# Redesigning a minibinder against a hemerythrin-like protein

The binder covered a helical surface on a hemerythrin-like domain-containing protein from Chloroflexota. There, a tryptophan, glycines and aliphatic residues offered nonpolar packing amid many charged side chains.

Target sequence: MTEAQAIVEQILDEHKQIHANFKSLGKVSGDIEAAARLQSDKTKDYFVPKSLDDQGRGLSHWKEMLEAIDAGLKAHFNKEETALTEAFRKEGTPELADALHQLLAEHAEINKHVAKLLKDADDIASGGAKIEVWEGSGWGMKVNIERLQAQIAAHAERERELLGRMQTHLSKA

Starting binder, 80 residues: RELTAAELRAEIRELLEELLRYRRRARNASRELREDGRPIKYYALFVLARSDDDDADQLRFVVQLLRDVIREFERAERRQ

Computed backbone of the complex, before any changes:
């Protein structure tokens, strides 16, 4: 197994872990959304949703999970932008290297999307949200995690296809 | 030409008013349709409340969500 082959395999394995982490975050986001809806349905009664806990631990836990995902994504992207890019330059073709460069340009938008969701969570946690906005915020967190996961999954699928082309190329050399 | 953040916020406000008109007309609408219109209304209000945030991608997403929900109300009215 060449060094380039090993790097390609490591990148593909990291995609699986990133997907699993987002799936877990999606479940937490759904619990927060469901709790916010129950609170909104009882607006005429005093109510504190148990699934969000009184100290905001549900939202705090959600933030911690997204922060871990953010850090993992940044490390993964850095490896692609350095080690993988060098492997493509040294062992690939000009066409493969150019395709990788264009695809890795998508990282900026993904990073921006993650940063936005972290900022939204901070804004919600500040305690400024009215009861009506709380329902919309929970729904928004769930929908935006689904949107981000879809964005990352589509990006990862295009990478997987390109990495498959690189693996085929490496097997012929 | 791409819309500015201010133009996108104005579009969101217009779509919210349209959604509210549809919701008033569709008070006999299905439970599912009523729930779709309610969360997006409040999410759009949350997004609008952050006037110092000019994330055009988020604003365009909200515009698309509002248009999608309004389209569902339009379909429901045609069935009646």
């Amino acid at each position: 197994m060449t060094e380039a082959q090993a790097i390609v395999e490591q990148i593909l394995d990291e995609h699986k872990q990133i997907h699993a982490n987002f799936k877990s975050l999606g479940k937490v986001s759904g619990d927060i959304e469901a709790a916010a809806r129950l609170q909104s349905d009882k607006t005429k009664d005093y109510f504190v949703p148990k699934s969000l806990d009184d100290q905001g631990r549900g939202l705090s836990h959600w933030k911690e999970m997204l922060e871990a995902i953010d850090a993992g994504l940044k490390a993964h992207f850095n490896k692609e932008e350095t080690a993988l890019t060098e492997a493509f330059r040294k062992e690939g073709t000009p066409e493969l290297a150019d395709a990788l460069h264009q695809l890795l340009a998508e990282h900026a938008e993904i990073n921006k999307h993650v940063a936005k969701l972290l900022k939204d969570a901070d804004d919600i946690a500040s305690g400024g949200a009215k009861i009506e906005v709380w329902e919309g915020s929970g729904w928004g967190m769930k929908v935006n995690i689904e949107r981000l996961q879809a964005q990352i999954a589509a990006h990862a699928e295009r990478e997987r296809e390109l990495l498959g082309r690189m693996q085929t190329h490496l097997s012929k050399a | 030409r791409e819309l500015t953040a201010a133009e996108l916020r104005a579009e969101i406000r217009e779509l919210l008013e349209e959604l509210l008109r549809y919701r008033r007309r569709a008070r006999n609408a299905s439970r599912e349709l009523r729930e779709d219109g309610r969360p997006i209304k409040y999410y759009a209000l949350f997004v609008l409340a952050r006037s110092d945030d000019d994330d055009a991608d988020q604003l365009r997403f909200v515009v698309q969500l509002l248009r999608d929900v309004i389209r569902e109300f339009e379909r429901a009215e045609r069935r009646q």

All structures and outcomes were computed by comparing predicted interfaces, and none was measured. Each design was made from the running best, initially the starting binder, and only improvements were carried forward.

## Design 1: Tyr42→Phe, Gln58→Ala, Leu65→Tyr

Binder Tyr42 touched target Glu132, Gln58 hydrogen-bonded to target Lys116 and Asp120, and Leu65 rested on target Trp139. Following these substitutions, the predicted complex was less stable. No reliable pose emerged. Losing glutamine's hydrogen bonds may have mattered, but no substitution was isolated.

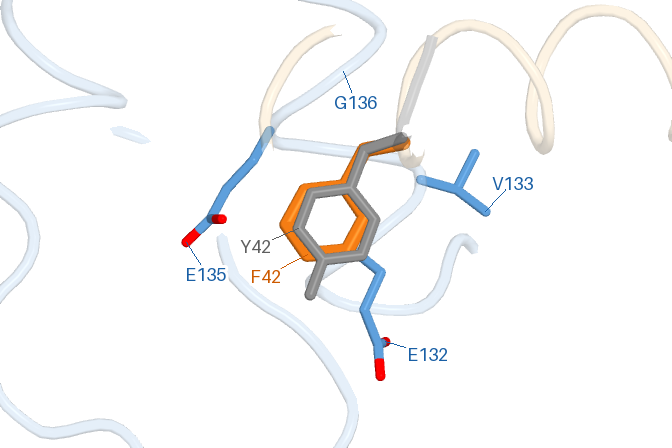
Tyr42→Phe, old side chain gray and new orange, with target Glu132, Val133, Glu135 and Gly136 in blue. These views use one predicted model apiece and draw its polar contacts as dashes; the description keeps to bonds found in a majority of the models.

## Design 2: Ser51→Tyr

Ser51, in a binder loop, had no consistent target contact. With tyrosine, the binder was predicted to bind less avidly. Its placement became uncertain, perhaps because the ring fitted poorly among the existing side chains.

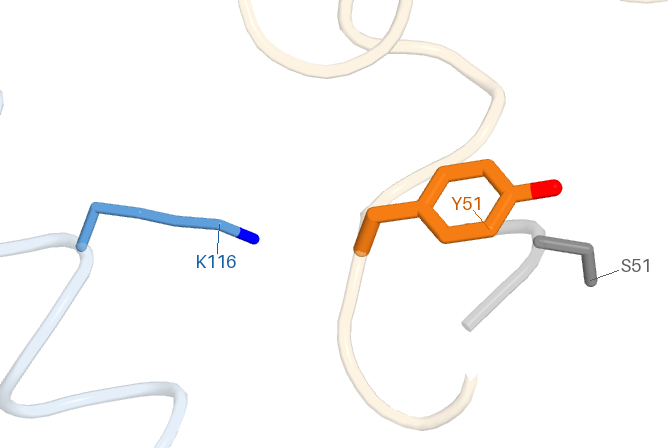
Ser51→Tyr, laid onto the earlier pose, with target Lys116.

## Design 3: Arg38→Lys

Arg38, in binder helix 2, hydrogen-bonded to target Ser40 and formed a salt bridge with target Glu135. Modeling suggested that lysine loosened binding versus the running best. No dependable pose remained. Since the charge was conserved, arginine's reach or branched hydrogen-bonding group probably mattered.

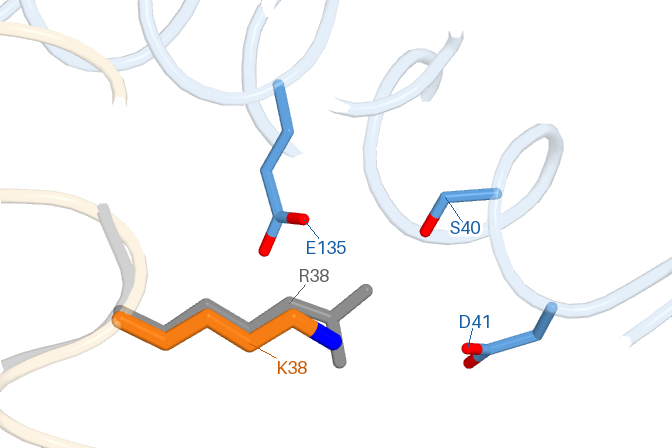
Arg38→Lys with target Ser40, Asp41 and Glu135.

## Design 4: Arg50→Thr

Arg50, in binder helix 2, formed salt bridges with target Asp120 and Asp123 but lay near positive target Lys116. Threonine probably made no difference to modeled binding. It leaned on target Asp123, while target Lys116 switched its salt bridge from binder Asp53 to Asp55. Reduced repulsion may have offset the lost attraction.

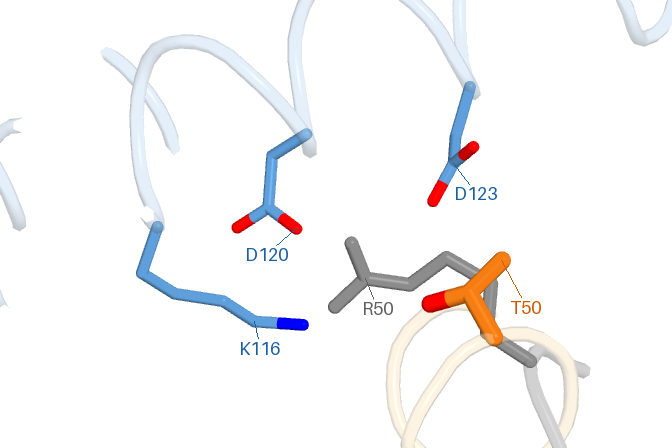
Arg50→Thr with target Lys116, Asp120 and Asp123.

## Design 5: Tyr42→Arg, Tyr43→Met, Arg50→Tyr

Binder Tyr43 covered target Gly136, Trp139 and Gly140 and hydrogen-bonded to target Asn144; Tyr42 and Arg50 met the target's acidic residues. This variant lost predicted affinity and could not be placed reliably. Glycines leave room for a flat ring against a helix, so losing Tyr43 was a plausible but unisolated cause.

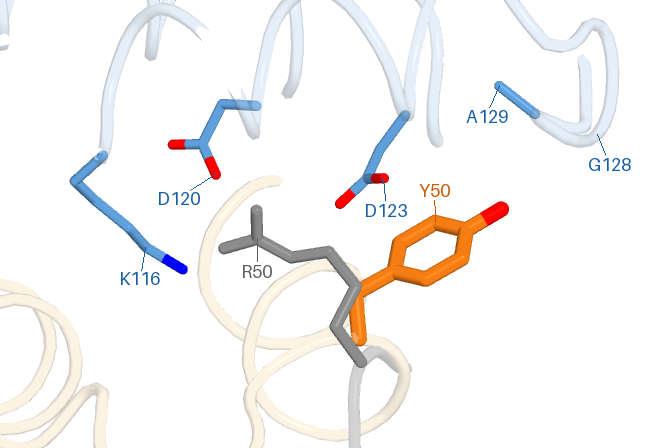
Arg50→Tyr, laid onto the earlier pose, with target Lys116, Asp120 and Asp123.

## Design 6: Asp53→Glu

Asp53, in the binder loop, paired with target Lys116 near the like-charged target Asp120. Glutamate was expected to weaken binding. No clear pose explained why, though its extra methylene may have misplaced the charge.

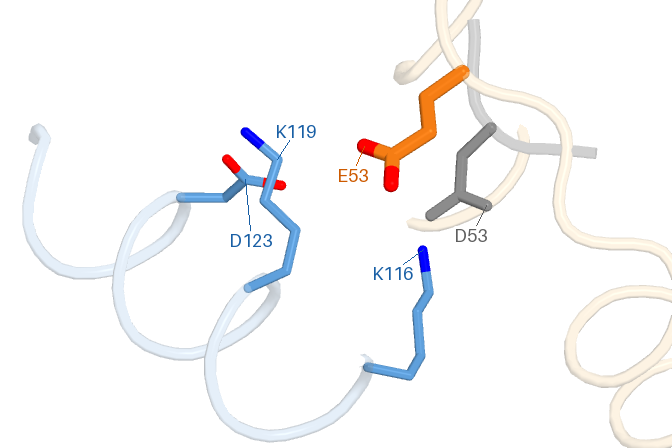
Asp53→Glu with target Lys116, Lys119 and Asp123.

## Design 7: Pro39→Trp, Tyr42→His, Gln58→Tyr

Binder Pro39 touched target Trp139, Tyr42 met target Glu132, and Gln58 hydrogen-bonded to target Lys116 and Asp120. Following the substitutions, the computed complex was less stable. Its geometry was unresolved, leaving crowding and lost hydrogen bonds as possibilities only.

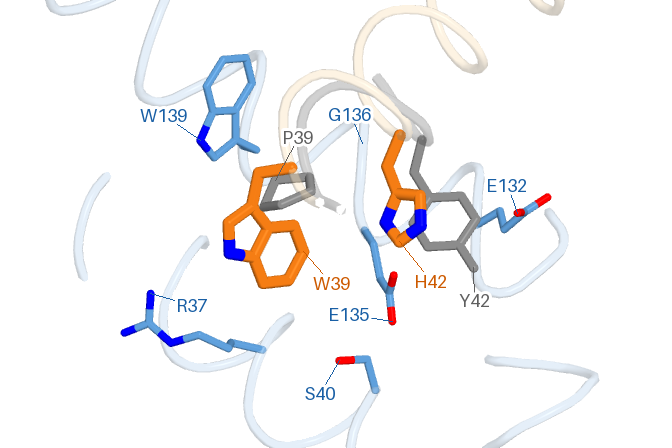
Pro39→Trp and Tyr42→His with target Arg37, Glu132, Glu135 and Trp139.

## Design 8: Pro39→Asn, Arg50→Thr, Ser51→Tyr

Binder Pro39 lay against target Trp139, Arg50 paired with target Asp120 and Asp123, and Ser51 lacked a regular partner. With these substitutions, the binder was predicted to bind more avidly, and it became the running best.

Asn39 touched target Gly136 and Trp139, Thr50 made no lasting contact, and Tyr51 lay against target Asp120 and hydrogen-bonded to it. Elsewhere, binder Asp36 and Gln58 gained hydrogen bonds to target Trp139 and Asn144, respectively, and binder Asp55 took over Asp53's salt bridge to target Lys116.

Alone, Tyr51 had been unfavorable and Thr50 neutral. Removing arginine may have opened target Asp120 to tyrosine, but Asn39 was never introduced alone, so the credit belonged to the combination.

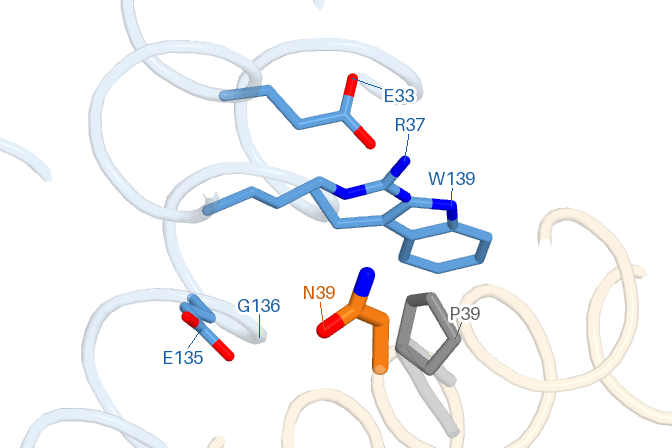
Pro39→Asn with target Glu135, Gly136 and Trp139.

## Design 9: Arg38→Tyr

Binder Arg38 still formed its salt bridge with target Glu135. The model suggested that tyrosine loosened binding relative to the running best. The pose was uncertain, but together with the lysine result, this implied a need for both arginine's charge and its shape.

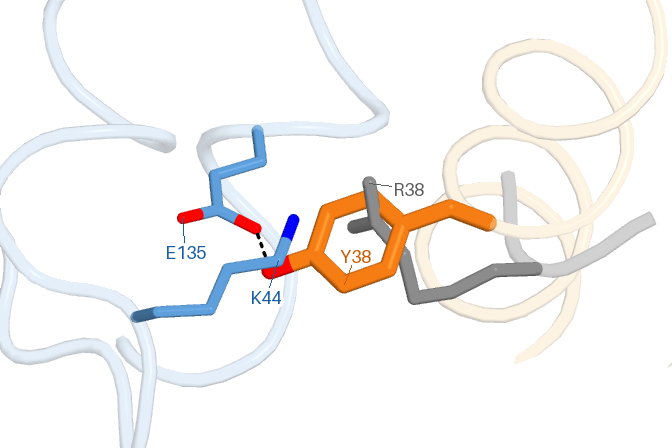
Arg38→Tyr with target Lys44 and Glu135.

## Design 10: Asp36→Ala

Asp36, in binder helix 2, hydrogen-bonded to target Trp139. Alanine probably impaired binding in the model. No trustworthy pose was found. A methyl group cannot accept a hydrogen bond, which could explain the loss.

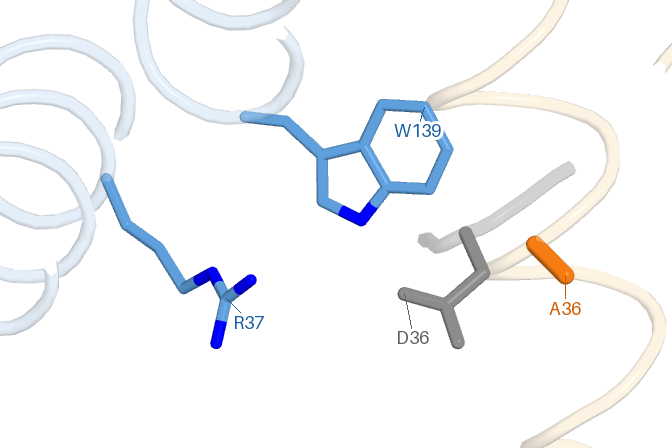
Asp36→Ala with target Arg37 and Trp139.

## Design 11: Asp55→Val

Asp55, in the binder loop, lay against target Lys116 in a salt bridge. The valine variant showed a predicted affinity loss and no settled placement. Removing the charge was a likely cause, although branched valine might also have strained the loop.

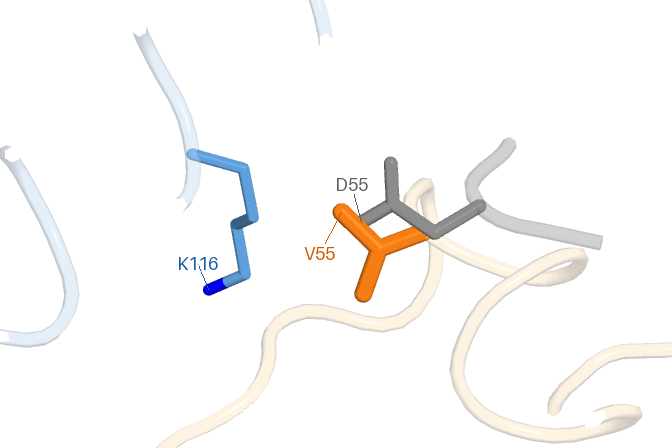
Asp55→Val with target Lys116.

## Design 12: Ile40→Val

Ile40, in binder helix 2, rested on target Trp139. Valine was expected to leave binding as it was, so isoleucine stayed. Valine still reached the tryptophan, suggesting that isoleucine's extra carbon was dispensable.

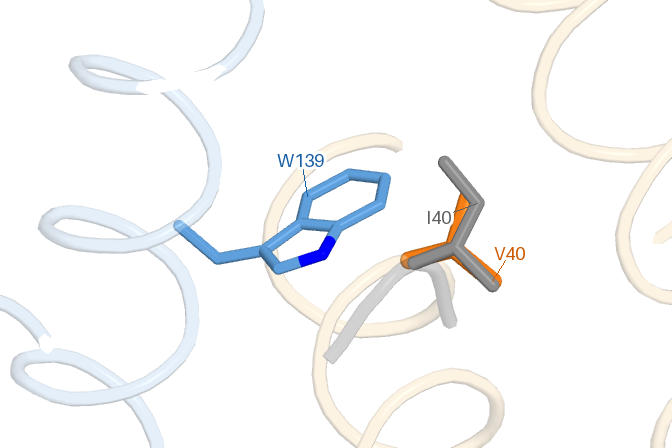
Ile40→Val with target Trp139.

## Design 13: Asn39→Leu

Binder Asn39 touched target Gly136 and Trp139. Following substitution with leucine, the predicted complex was about equally stable, and asparagine stayed. Leucine met target Glu135 and Trp139, suggesting that packing here did not require an amide.

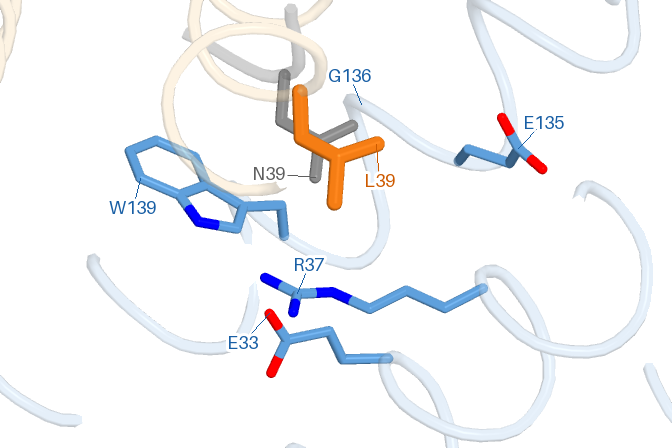
Asn39→Leu with target Glu135, Gly136 and Trp139.

## Design 14: Glu35→Arg

Glu35, in binder helix 2, formed a salt bridge with target Arg37. With arginine, the binder was predicted to bind more avidly, and it became the running best. Arg35 lay against target Arg37 despite their like charges and formed a salt bridge with target Glu135. The new pairing and packing apparently outweighed the repulsion.

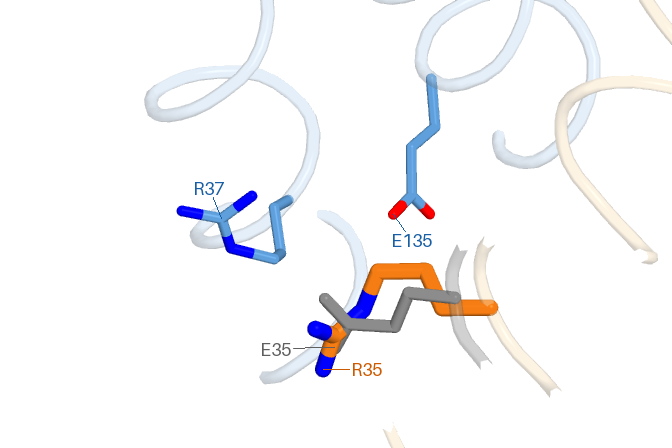
Glu35→Arg with target Arg37 and Glu135.

## Design 15: Leu65→Ile

Leu65, in binder helix 3, touched target Trp139. The modeled complex suggested that isoleucine loosened binding. It still met the tryptophan, but binder Asn39 lost contact with target Glu135, and binder Asp57 lost a salt bridge to target Arg147. Branching nearer the backbone may have shifted how the helices sat.

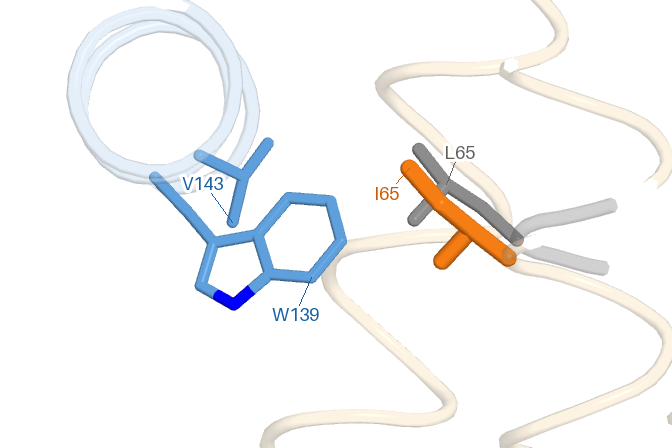
Leu65→Ile with target Trp139 and Val143.

## Design 16: Tyr42→Gly

Tyr42, in binder helix 2, lay against target Glu132 and Val133. Glycine probably improved modeled binding, and this design became the running best.

Gly42 only grazed the target, but binder Lys41 gained packing and a salt bridge with target Glu132, and binder Tyr43 regained target Gly136. Binder Arg35 and Asn39 lost some packing. Although glycine usually destabilizes helices, removing the ring may have let its neighbors approach the target. The earlier replacements here were all bulky and came with other substitutions.

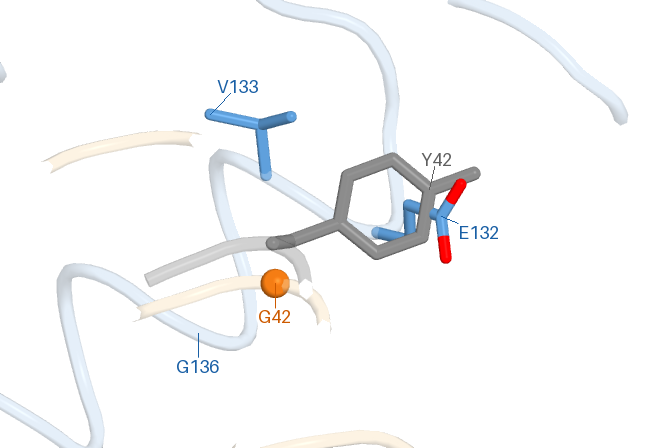
Tyr42→Gly with target Glu132, Val133 and Gly136.

## Design 17: Ala49→Gln, Val69→Ile, Arg71→Ala

Binder Ala49, in helix 2, and Val69 and Arg71, in helix 3, had no persistent target contacts. The variant's predicted affinity was about level, and it was not kept. Gln49 merely brushed target Val133 and the others stayed clear, which likely explained the indifference.

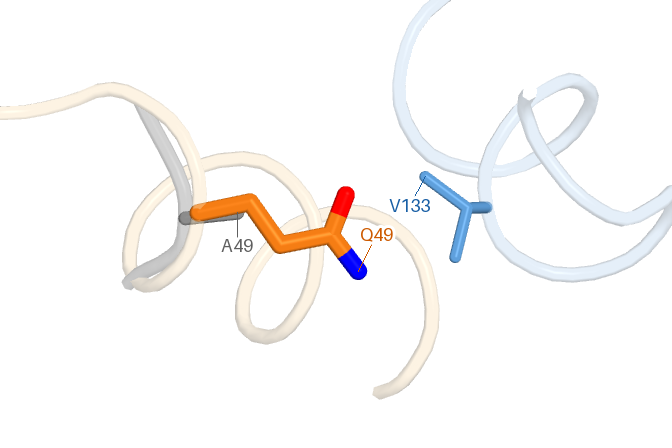
Ala49→Gln with target Val133.

## Design 18: Leu45→Ile

Leu45, in binder helix 2, rested on target Val133. Isoleucine was expected to leave binding essentially unchanged, so leucine stayed. The contact persisted, suggesting that this site tolerated either branching pattern.

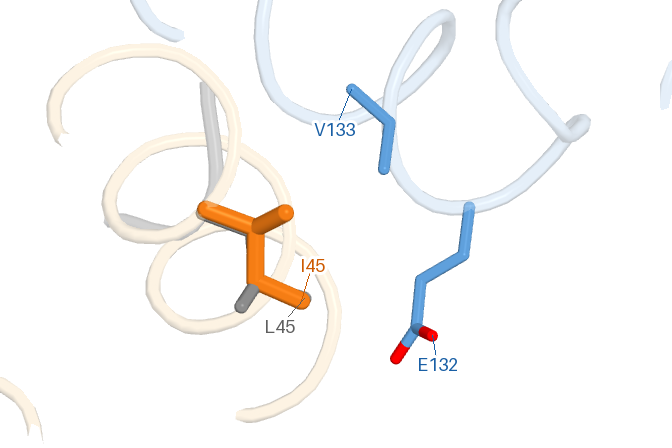
Leu45→Ile with target Glu132 and Val133.

## The overall best and what the target wanted

Design 16 was the overall best, with far better predicted binding than the start. It carried Glu35→Arg, Pro39→Asn, Tyr42→Gly, Arg50→Thr and Ser51→Tyr.

Final sequence: RELTAAELRAEIRELLEELLRYRRRARNASRELRRDGRNIKGYALFVLATYDDDDADQLRFVVQLLRDVIREFERAERRQ

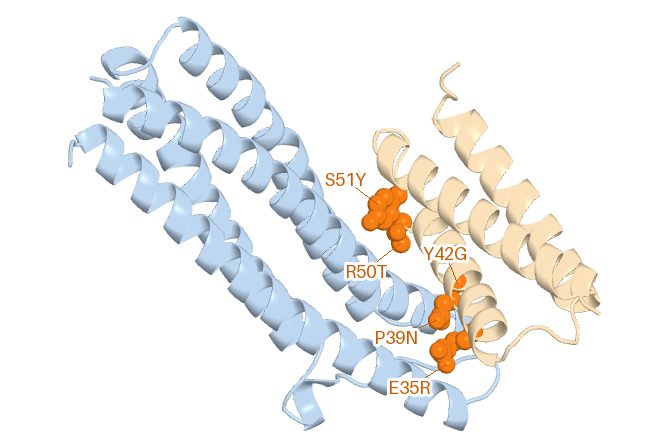
The final complex, target pale blue and binder pale orange, with side chains that differ from the start as orange spheres.

The predictions favored surrounding target Trp139 with a hydrogen-bond acceptor at binder position 36, asparagine or leucine at 39, isoleucine or valine at 40, and leucine at 65. Aromatic rings covered other patches: binder Tyr43 over the target's glycines, Phe46 on target Ile124 and Val133, and Phe61 on target Val143 and Arg147. None of these rings was tested alone.

Among charges, the predictions favored arginine at binder positions 35 and 38, although only Arg38 retained its salt bridge to target Glu135 in the final model. They also favored glycine at binder 42, with Lys41 reaching target Glu132, and aspartates at binder 53 and 55 near target Lys116. Binder Tyr51 suited target Asp120 when introduced with Asn39 and Thr50.

The changes to avoid were adding Tyr51 alone, stripping the carboxylates from binder 36 or 55, and seemingly conservative swaps at 38, 53 and 65, where keeping the charge or hydrophobicity did not preserve predicted binding.